The target is a polymerase nucleotidyl transferase domain-containing protein from Prevotellaceae.

Target sequence: MRTVQDYIAIIRQNSSKITQDFGIKTLRIFGSVSRNEQTEQSDLDVCVETETPNPFLLADLKEFLEGLFKCSVDVVRIHKNMNPFFKSRIERDGIYAIS

Starting binder: MRDELKLELFEHFIKSIKKSENSNDPKIKKHIKEINKMLKGLEKHPKKLVEVGYEFAVYYFREIFTEEIRRKIFGDEGVKKFKEILEKIELMF

Backbone model:
Amino acid sequence: MRTVQDYIAIIRQNSSKITQDFGIKTLRIFGSVSRNEQTEQSDLDVCVETETPNPFLLADLKEFLEGLFKCSVDVVRIHKNMNPFFKSRIERDGIYAIS
Amino acid sequence: MRDELKLELFEHFIKSIKKSENSNDPKIKKHIKEINKMLKGLEKHPKKLVEVGYEFAVYYFREIFTEEIRRKIFGDEGVKKFKEILEKIELMF
């Protein structure tokens, strides 16, 4: 079973592609993986800051990451109108893979 | 279960958009046109429907729609429902 550091290493190996092809400025791992609560069936939850808001680019990133990790990936975009409690949890728990 | 809630949110969004198709408000008409174009494209990718639909619904509801537009499209109860489902999804992370 992958640790959070295993996920981070693979994301960093692909950081140029992730930033350039999908317009990603930063990427954090959050959710169960960041809390060390993952199982073999767990999703990978990532939170991104993007150059432009584009749901299709987010879907493309999701598909790319699912191909890399062979597991379900959730991609959440940070924005100023986001629920402040949810944003606070991401800021608290998030572990930067691309910054 | 998270996917079930995401689908429920997307379905609530689509139902509300459909009810607004005949709006006389030019801003709503423009939004409906843009949203229908995306939905037509999304029909070609059914495996992505839940995730892209969810992200699209949240993007429009929170970032594109003003408070006035949200009330006109969803009604007061529809806005409350959208926020409640979204909060449930966010608690599962």

All complexes described here are computed models, and the outcomes drawn from them are predictions, not measurements.

## Variant 1: F93D

F93D, at the binder's C-terminus, scores below the starting design. Phe93 lies against target Phe30, Asp45, Asp74, Val76 and Phe86, whereas the aspartate variant cannot be placed reliably on the target. A short carboxylate probably suits this site poorly, covering little of the hydrophobic surface and bringing negative charge toward two aspartates.

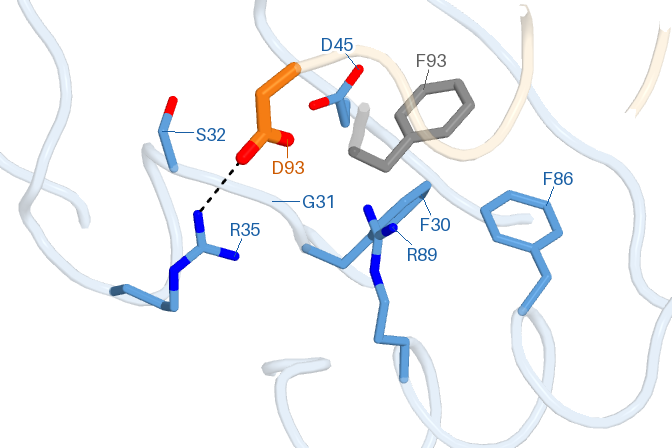
F93D near target Phe30, Asp45 and Phe86, with the old side chain gray, the new one orange and target residues blue. Dashes in these pictures mark polar contacts in a single prediction; some don't hold up in repeat predictions, and the text doesn't count them.

## Variant 2: E63W

The predicted effect of E63W, in binder helix 3, is negative. Glu63 forms a salt bridge with target Arg77 and both touches and hydrogen-bonds to His79. Tryptophan yields no trustworthy model of the complex, so we can only infer that a bulky ring replaces these polar contacts poorly.

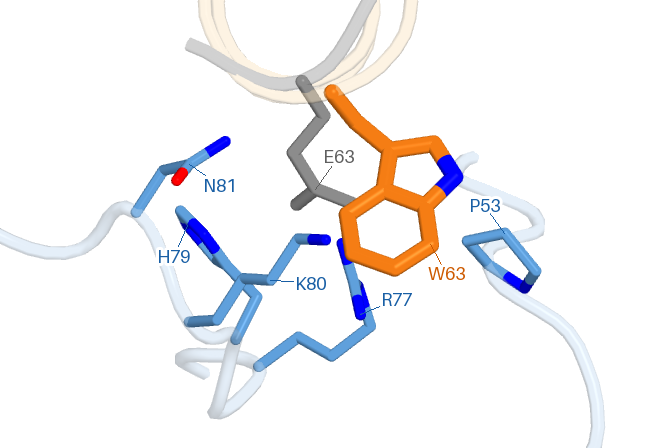
E63W beside target Arg77, His79 and Asn81.

## Variant 3: F93M

F93M scores far above the starting design and becomes the incumbent. Met93 touches the same target residues as phenylalanine, though this model lacks the backbone hydrogen bond to target Arg89. Elsewhere, binder Arg2 reaches target Asp43, and binder Lys6 approaches the like-charged target Lys62. A flexible thioether may fit this partly hydrophobic, partly acidic site better than a rigid ring, but the contacts do not explain so large a gain.

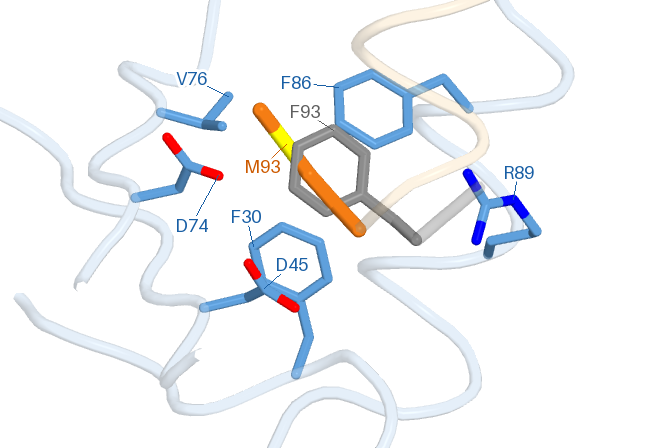
F93M among target Phe30, Asp45, Asp74, Val76 and Phe86.

## Variant 4: Y59E

With Y59E in helix 3, the design is predicted to bind more weakly than the incumbent. Tyr59 rests on target Pro53; glutamate instead touches His79 and pairs with Arg77. Meanwhile binder Glu63 loses its own bridge to Arg77, and binder Phe56 leaves target Pro55. The salt bridge has merely changed hands, and new contacts with target Asn81 and Met82 apparently cannot repay the lost proline packing.

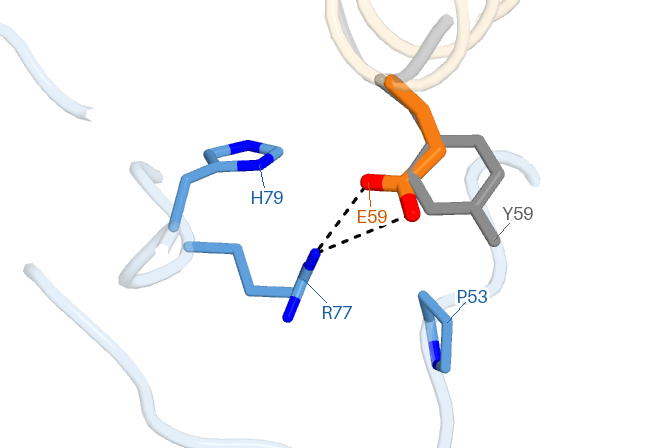
Y59E with target Pro53, Arg77 and His79.

## Variant 5: K48Y

K48Y, also in helix 3, is inferior by the score. The lysine's salt bridge to target Asp60 becomes a tyrosine hydrogen bond. Binder Lys47 gains a bridge to target Glu63, but binder Leu42, Glu51 and Glu55 lose contact with target Phe56, Ala59 and Leu58, respectively. Both the missing charge pair and looser packing along this target helix could contribute.

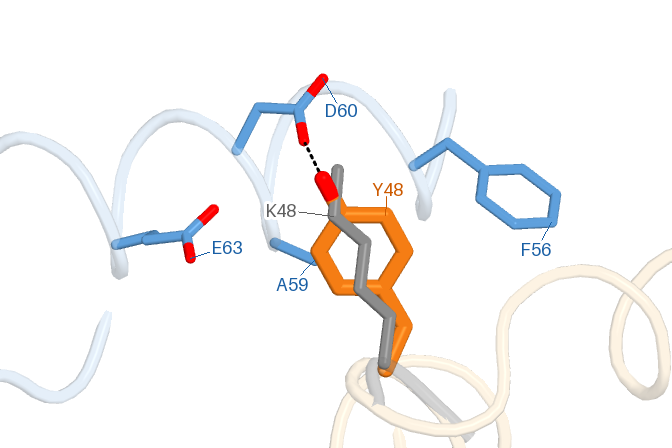
K48Y near target Phe56, Ala59, Asp60 and Glu63.

## Variant 6: L42F

The helix 2 mutation L42F scores below the incumbent. Either side chain meets target Phe56, so the ring finds no new partner. Binder Lys48 gains a salt bridge to target Glu63, while the binder's own Phe56 comes off target Pro55, suggesting that the extra bulk disturbs nearby packing.

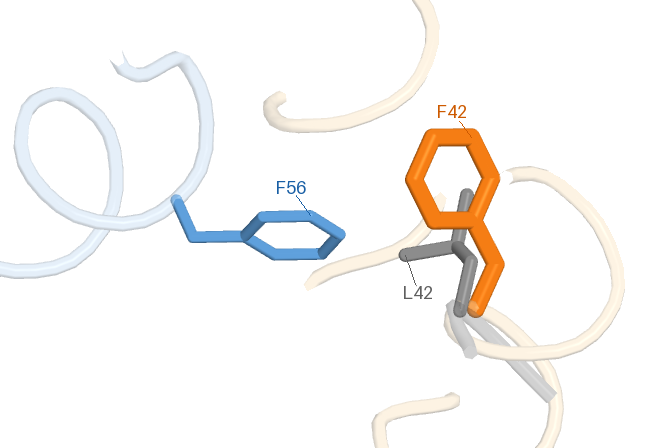
L42F against target Phe56.

## Variant 7: R62E

R62E, in helix 3, is predicted to bind much more tightly and joins F93M in the incumbent. Like arginine, Glu62 touches target His79 and makes a backbone hydrogen bond to Asn81, but it also hydrogen-bonds to His79. That added bond, and perhaps the removal of positive charge from the neighborhood of target Arg77, may account for the gain.

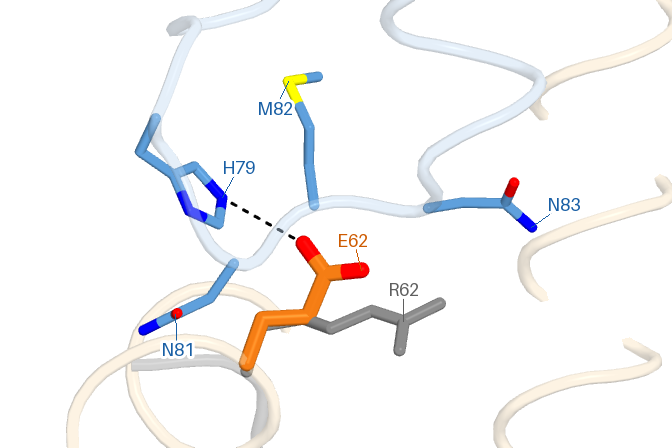
R62E beside target His79, Asn81, Met82 and Asn83.

## Variant 8: M93F

Restoring the terminal phenylalanine with M93F has a negative predicted effect. In this background both residues contact the same target side chains, and both make the backbone hydrogen bond to Arg89. Binder Lys6 even moves away from target Lys62. Methionine is thus preferred with either residue tried at position 62, possibly through a subtlety of fit that the contacts do not reveal.

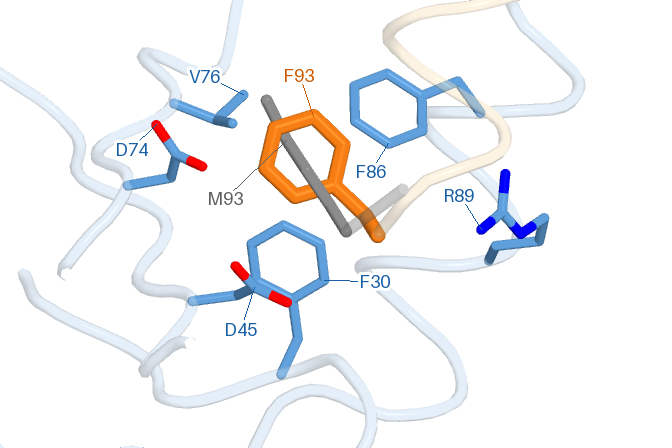
M93F among target Phe30, Val76, Phe86 and Arg89.

## Variant 9: F56W

F56W scores about level with the incumbent and is not kept. At this helix 3 position, tryptophan lies against target Pro55 just as phenylalanine does. There seems to be room for the larger ring, but nothing more for it to engage.

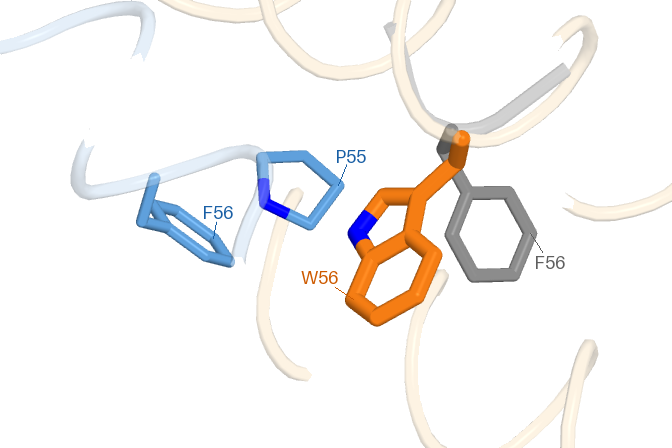
Binder F56W with target Pro55 and Phe56.

## Variant 10: E63K

The charge reversal E63K is far inferior by the score. Binder Glu63 pairs with target Arg77 and leans on His79; with lysine, the binder's placement becomes uncertain. The likely cause is that attraction to the arginine turns into repulsion.

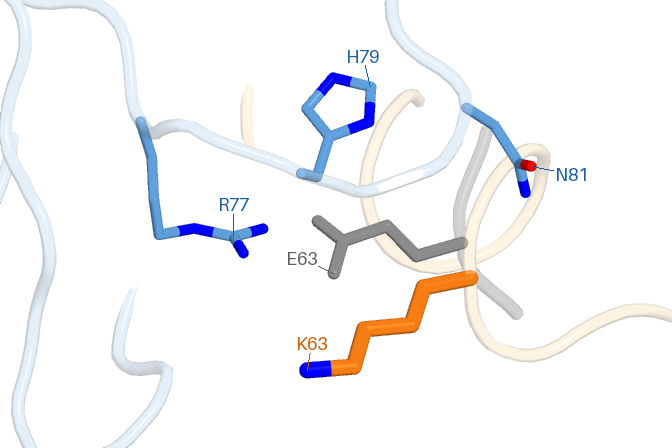
E63K near target Arg77, His79 and Asn81.

## Variant 11: E90A

E90A, in helix 5, weakens predicted binding. Alanine keeps the contact with target Phe86 and adds Phe85, but the backbone hydrogen bond to Arg89 goes. Changes spread further: binder Glu62 trades its bond with target Asn81 for one with Asn83, and binder Arg2 and Glu55 lose packing against target Asp74 and Leu58. Glutamate may therefore help to seat the whole binder.

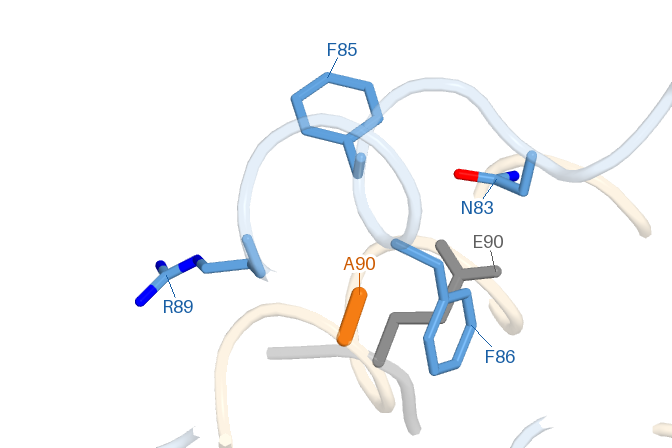
E90A with target Phe85, Phe86 and Arg89.

## Variant 12: E63T

E63T leaves the score essentially unchanged, so glutamate stays. Threonine replaces the salt bridge to target Arg77 with a hydrogen bond and no longer touches His79. A neutral oxygen seems an adequate partner for the arginine, although new contacts from binder Lys48 to target Glu63 and from binder Tyr59 to target Pro55 may also compensate.

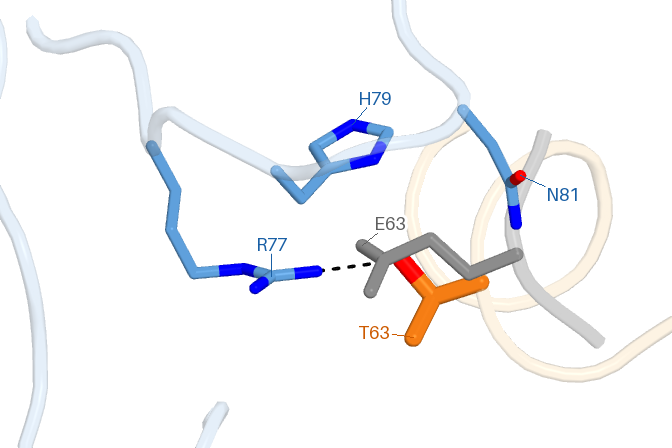
E63T beside target Arg77 and His79.

## Variant 13: E63L

E63L scores below the incumbent. Leucine still touches target His79 but offers Arg77 no polar partner. The bridge from binder Lys48 to target Glu63 appears here too, so the contrast with threonine suggests that bonding to Arg77 matters more than covering His79.

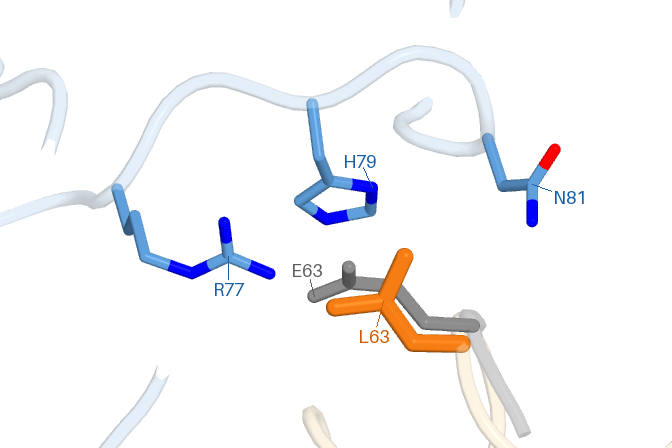
E63L with target Arg77 and His79.

## Variant 14: V52F

For V52F, in helix 3, the predicted effect is negative. Valine contacts target Phe56, and phenylalanine extends to Ala59 as well. Binder Lys48 and Tyr59 also gain contacts, yet binder Phe56 parts from target Pro55. As with L42F, enlarging a residue that faces target Phe56 appears to displace useful packing.

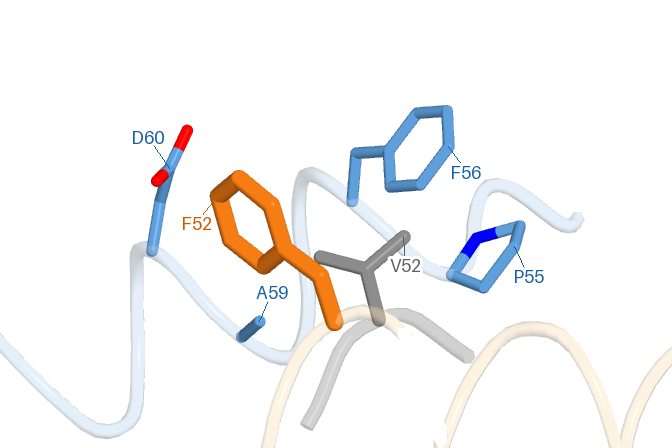
V52F near target Pro55, Phe56 and Ala59.

## Variant 15: E55Q

E55Q is superior by the score and is carried forward. Gln55, in helix 3, retains the glutamate's packing against target Pro55 and Leu58 and adds a hydrogen bond to the backbone of Val75. An amide can donate to a backbone carbonyl, which a carboxylate cannot, and it is probably easier to bury beside these nonpolar residues.

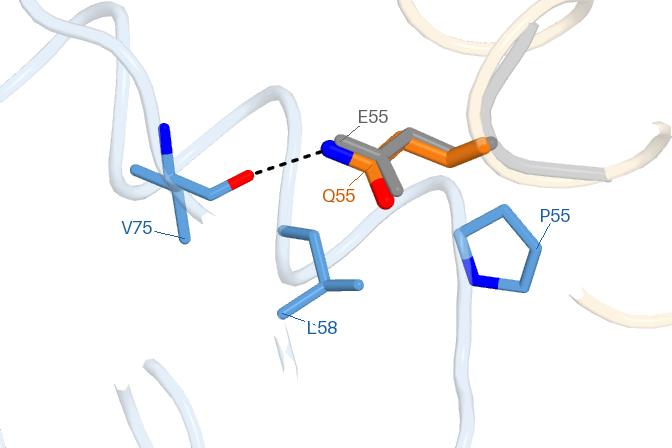
E55Q with target Pro55, Leu58 and Val75.

## Variant 16: F56I

Against the new incumbent, the predicted effect of F56I is neutral, and phenylalanine remains. Isoleucine preserves the contact with target Pro55, though binder Leu42 loses touch with target Phe56. Taken with F56W, this suggests that the proline needs a hydrophobic partner, aromatic or otherwise.

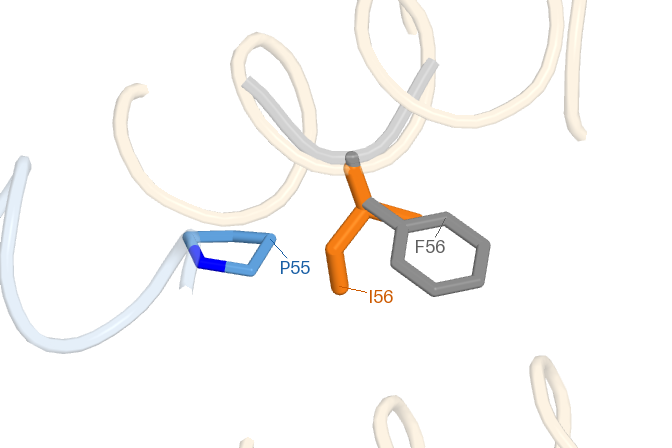
F56I against target Pro55.

## Variant 17: R2K

R2K, in helix 1, is predicted to bind about as tightly as the incumbent and is not adopted. Lysine keeps the salt bridges to target Asp43 and Asp74, while binder Lys6 loses its bridge to Asp74. Positive charge at position 2 seems to count for more than the particular group carrying it.

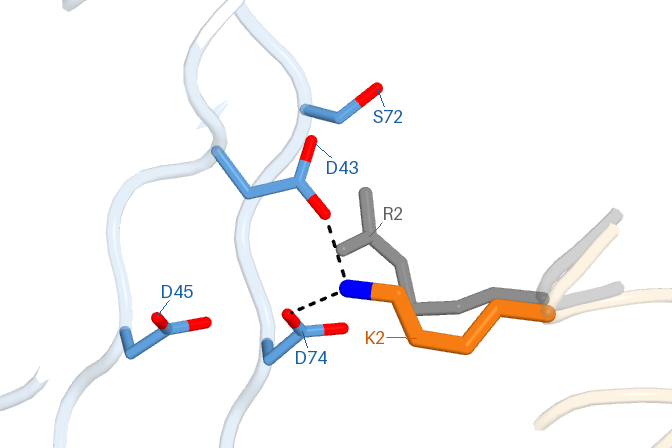
R2K near target Asp43, Asp45 and Asp74.

## Variant 18: L91I

L91I makes no appreciable difference to the score, and the incumbent stands. Both side chains at this helix 5 position only graze target Arg89, so a change in branching presumably has little to act on.

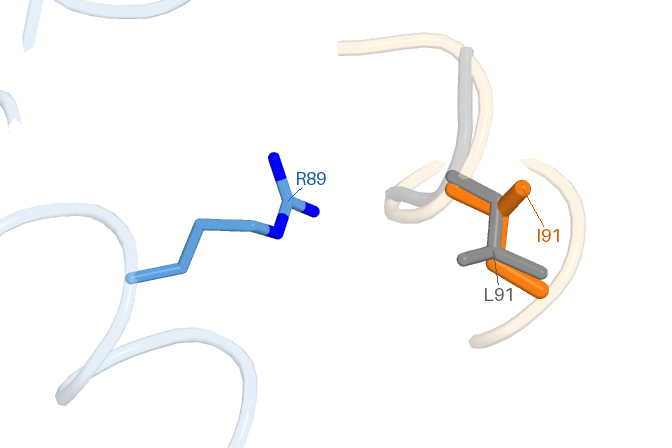
L91I beside target Arg89.

## The final design and what the target favors

The best design combines F93M, R62E and E55Q. It scores far above the start, and its interface is modeled with confidence.

Final binder: MRDELKLELFEHFIKSIKKSENSNDPKIKKHIKEINKMLKGLEKHPKKLVEVGYQFAVYYFEEIFTEEIRRKIFGDEGVKKFKEILEKIELMM

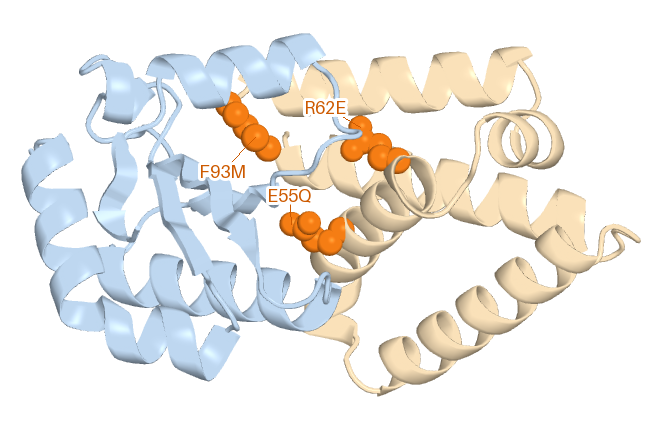
The final complex, with the target pale blue, the binder pale orange and the side chains changed by F93M, R62E and E55Q as orange spheres.

The predictions favor an interface built along binder helix 3. Glu62 hydrogen-bonds to target His79, position 63 offers target Arg77 an oxygen from glutamate or threonine, and Gln55 bonds to the backbone of target Val75. Tyr59 and a hydrophobic residue at 56 cover target Pro53 and Pro55, modestly sized Leu42 and Val52 meet target Phe56, and Lys48 pairs with target Asp60.

At the binder's ends, the models favor methionine over phenylalanine at 93, against target Phe30, Val76 and Phe86, supported by Glu90. Either arginine or lysine at 2 serves target Asp43 and Asp74.

They disfavor positive charge at binder positions 62 and 63, leucine or tryptophan at 63, acids at 59 or 93, alanine at 90, and aromatic rings at 42, 48 or 52.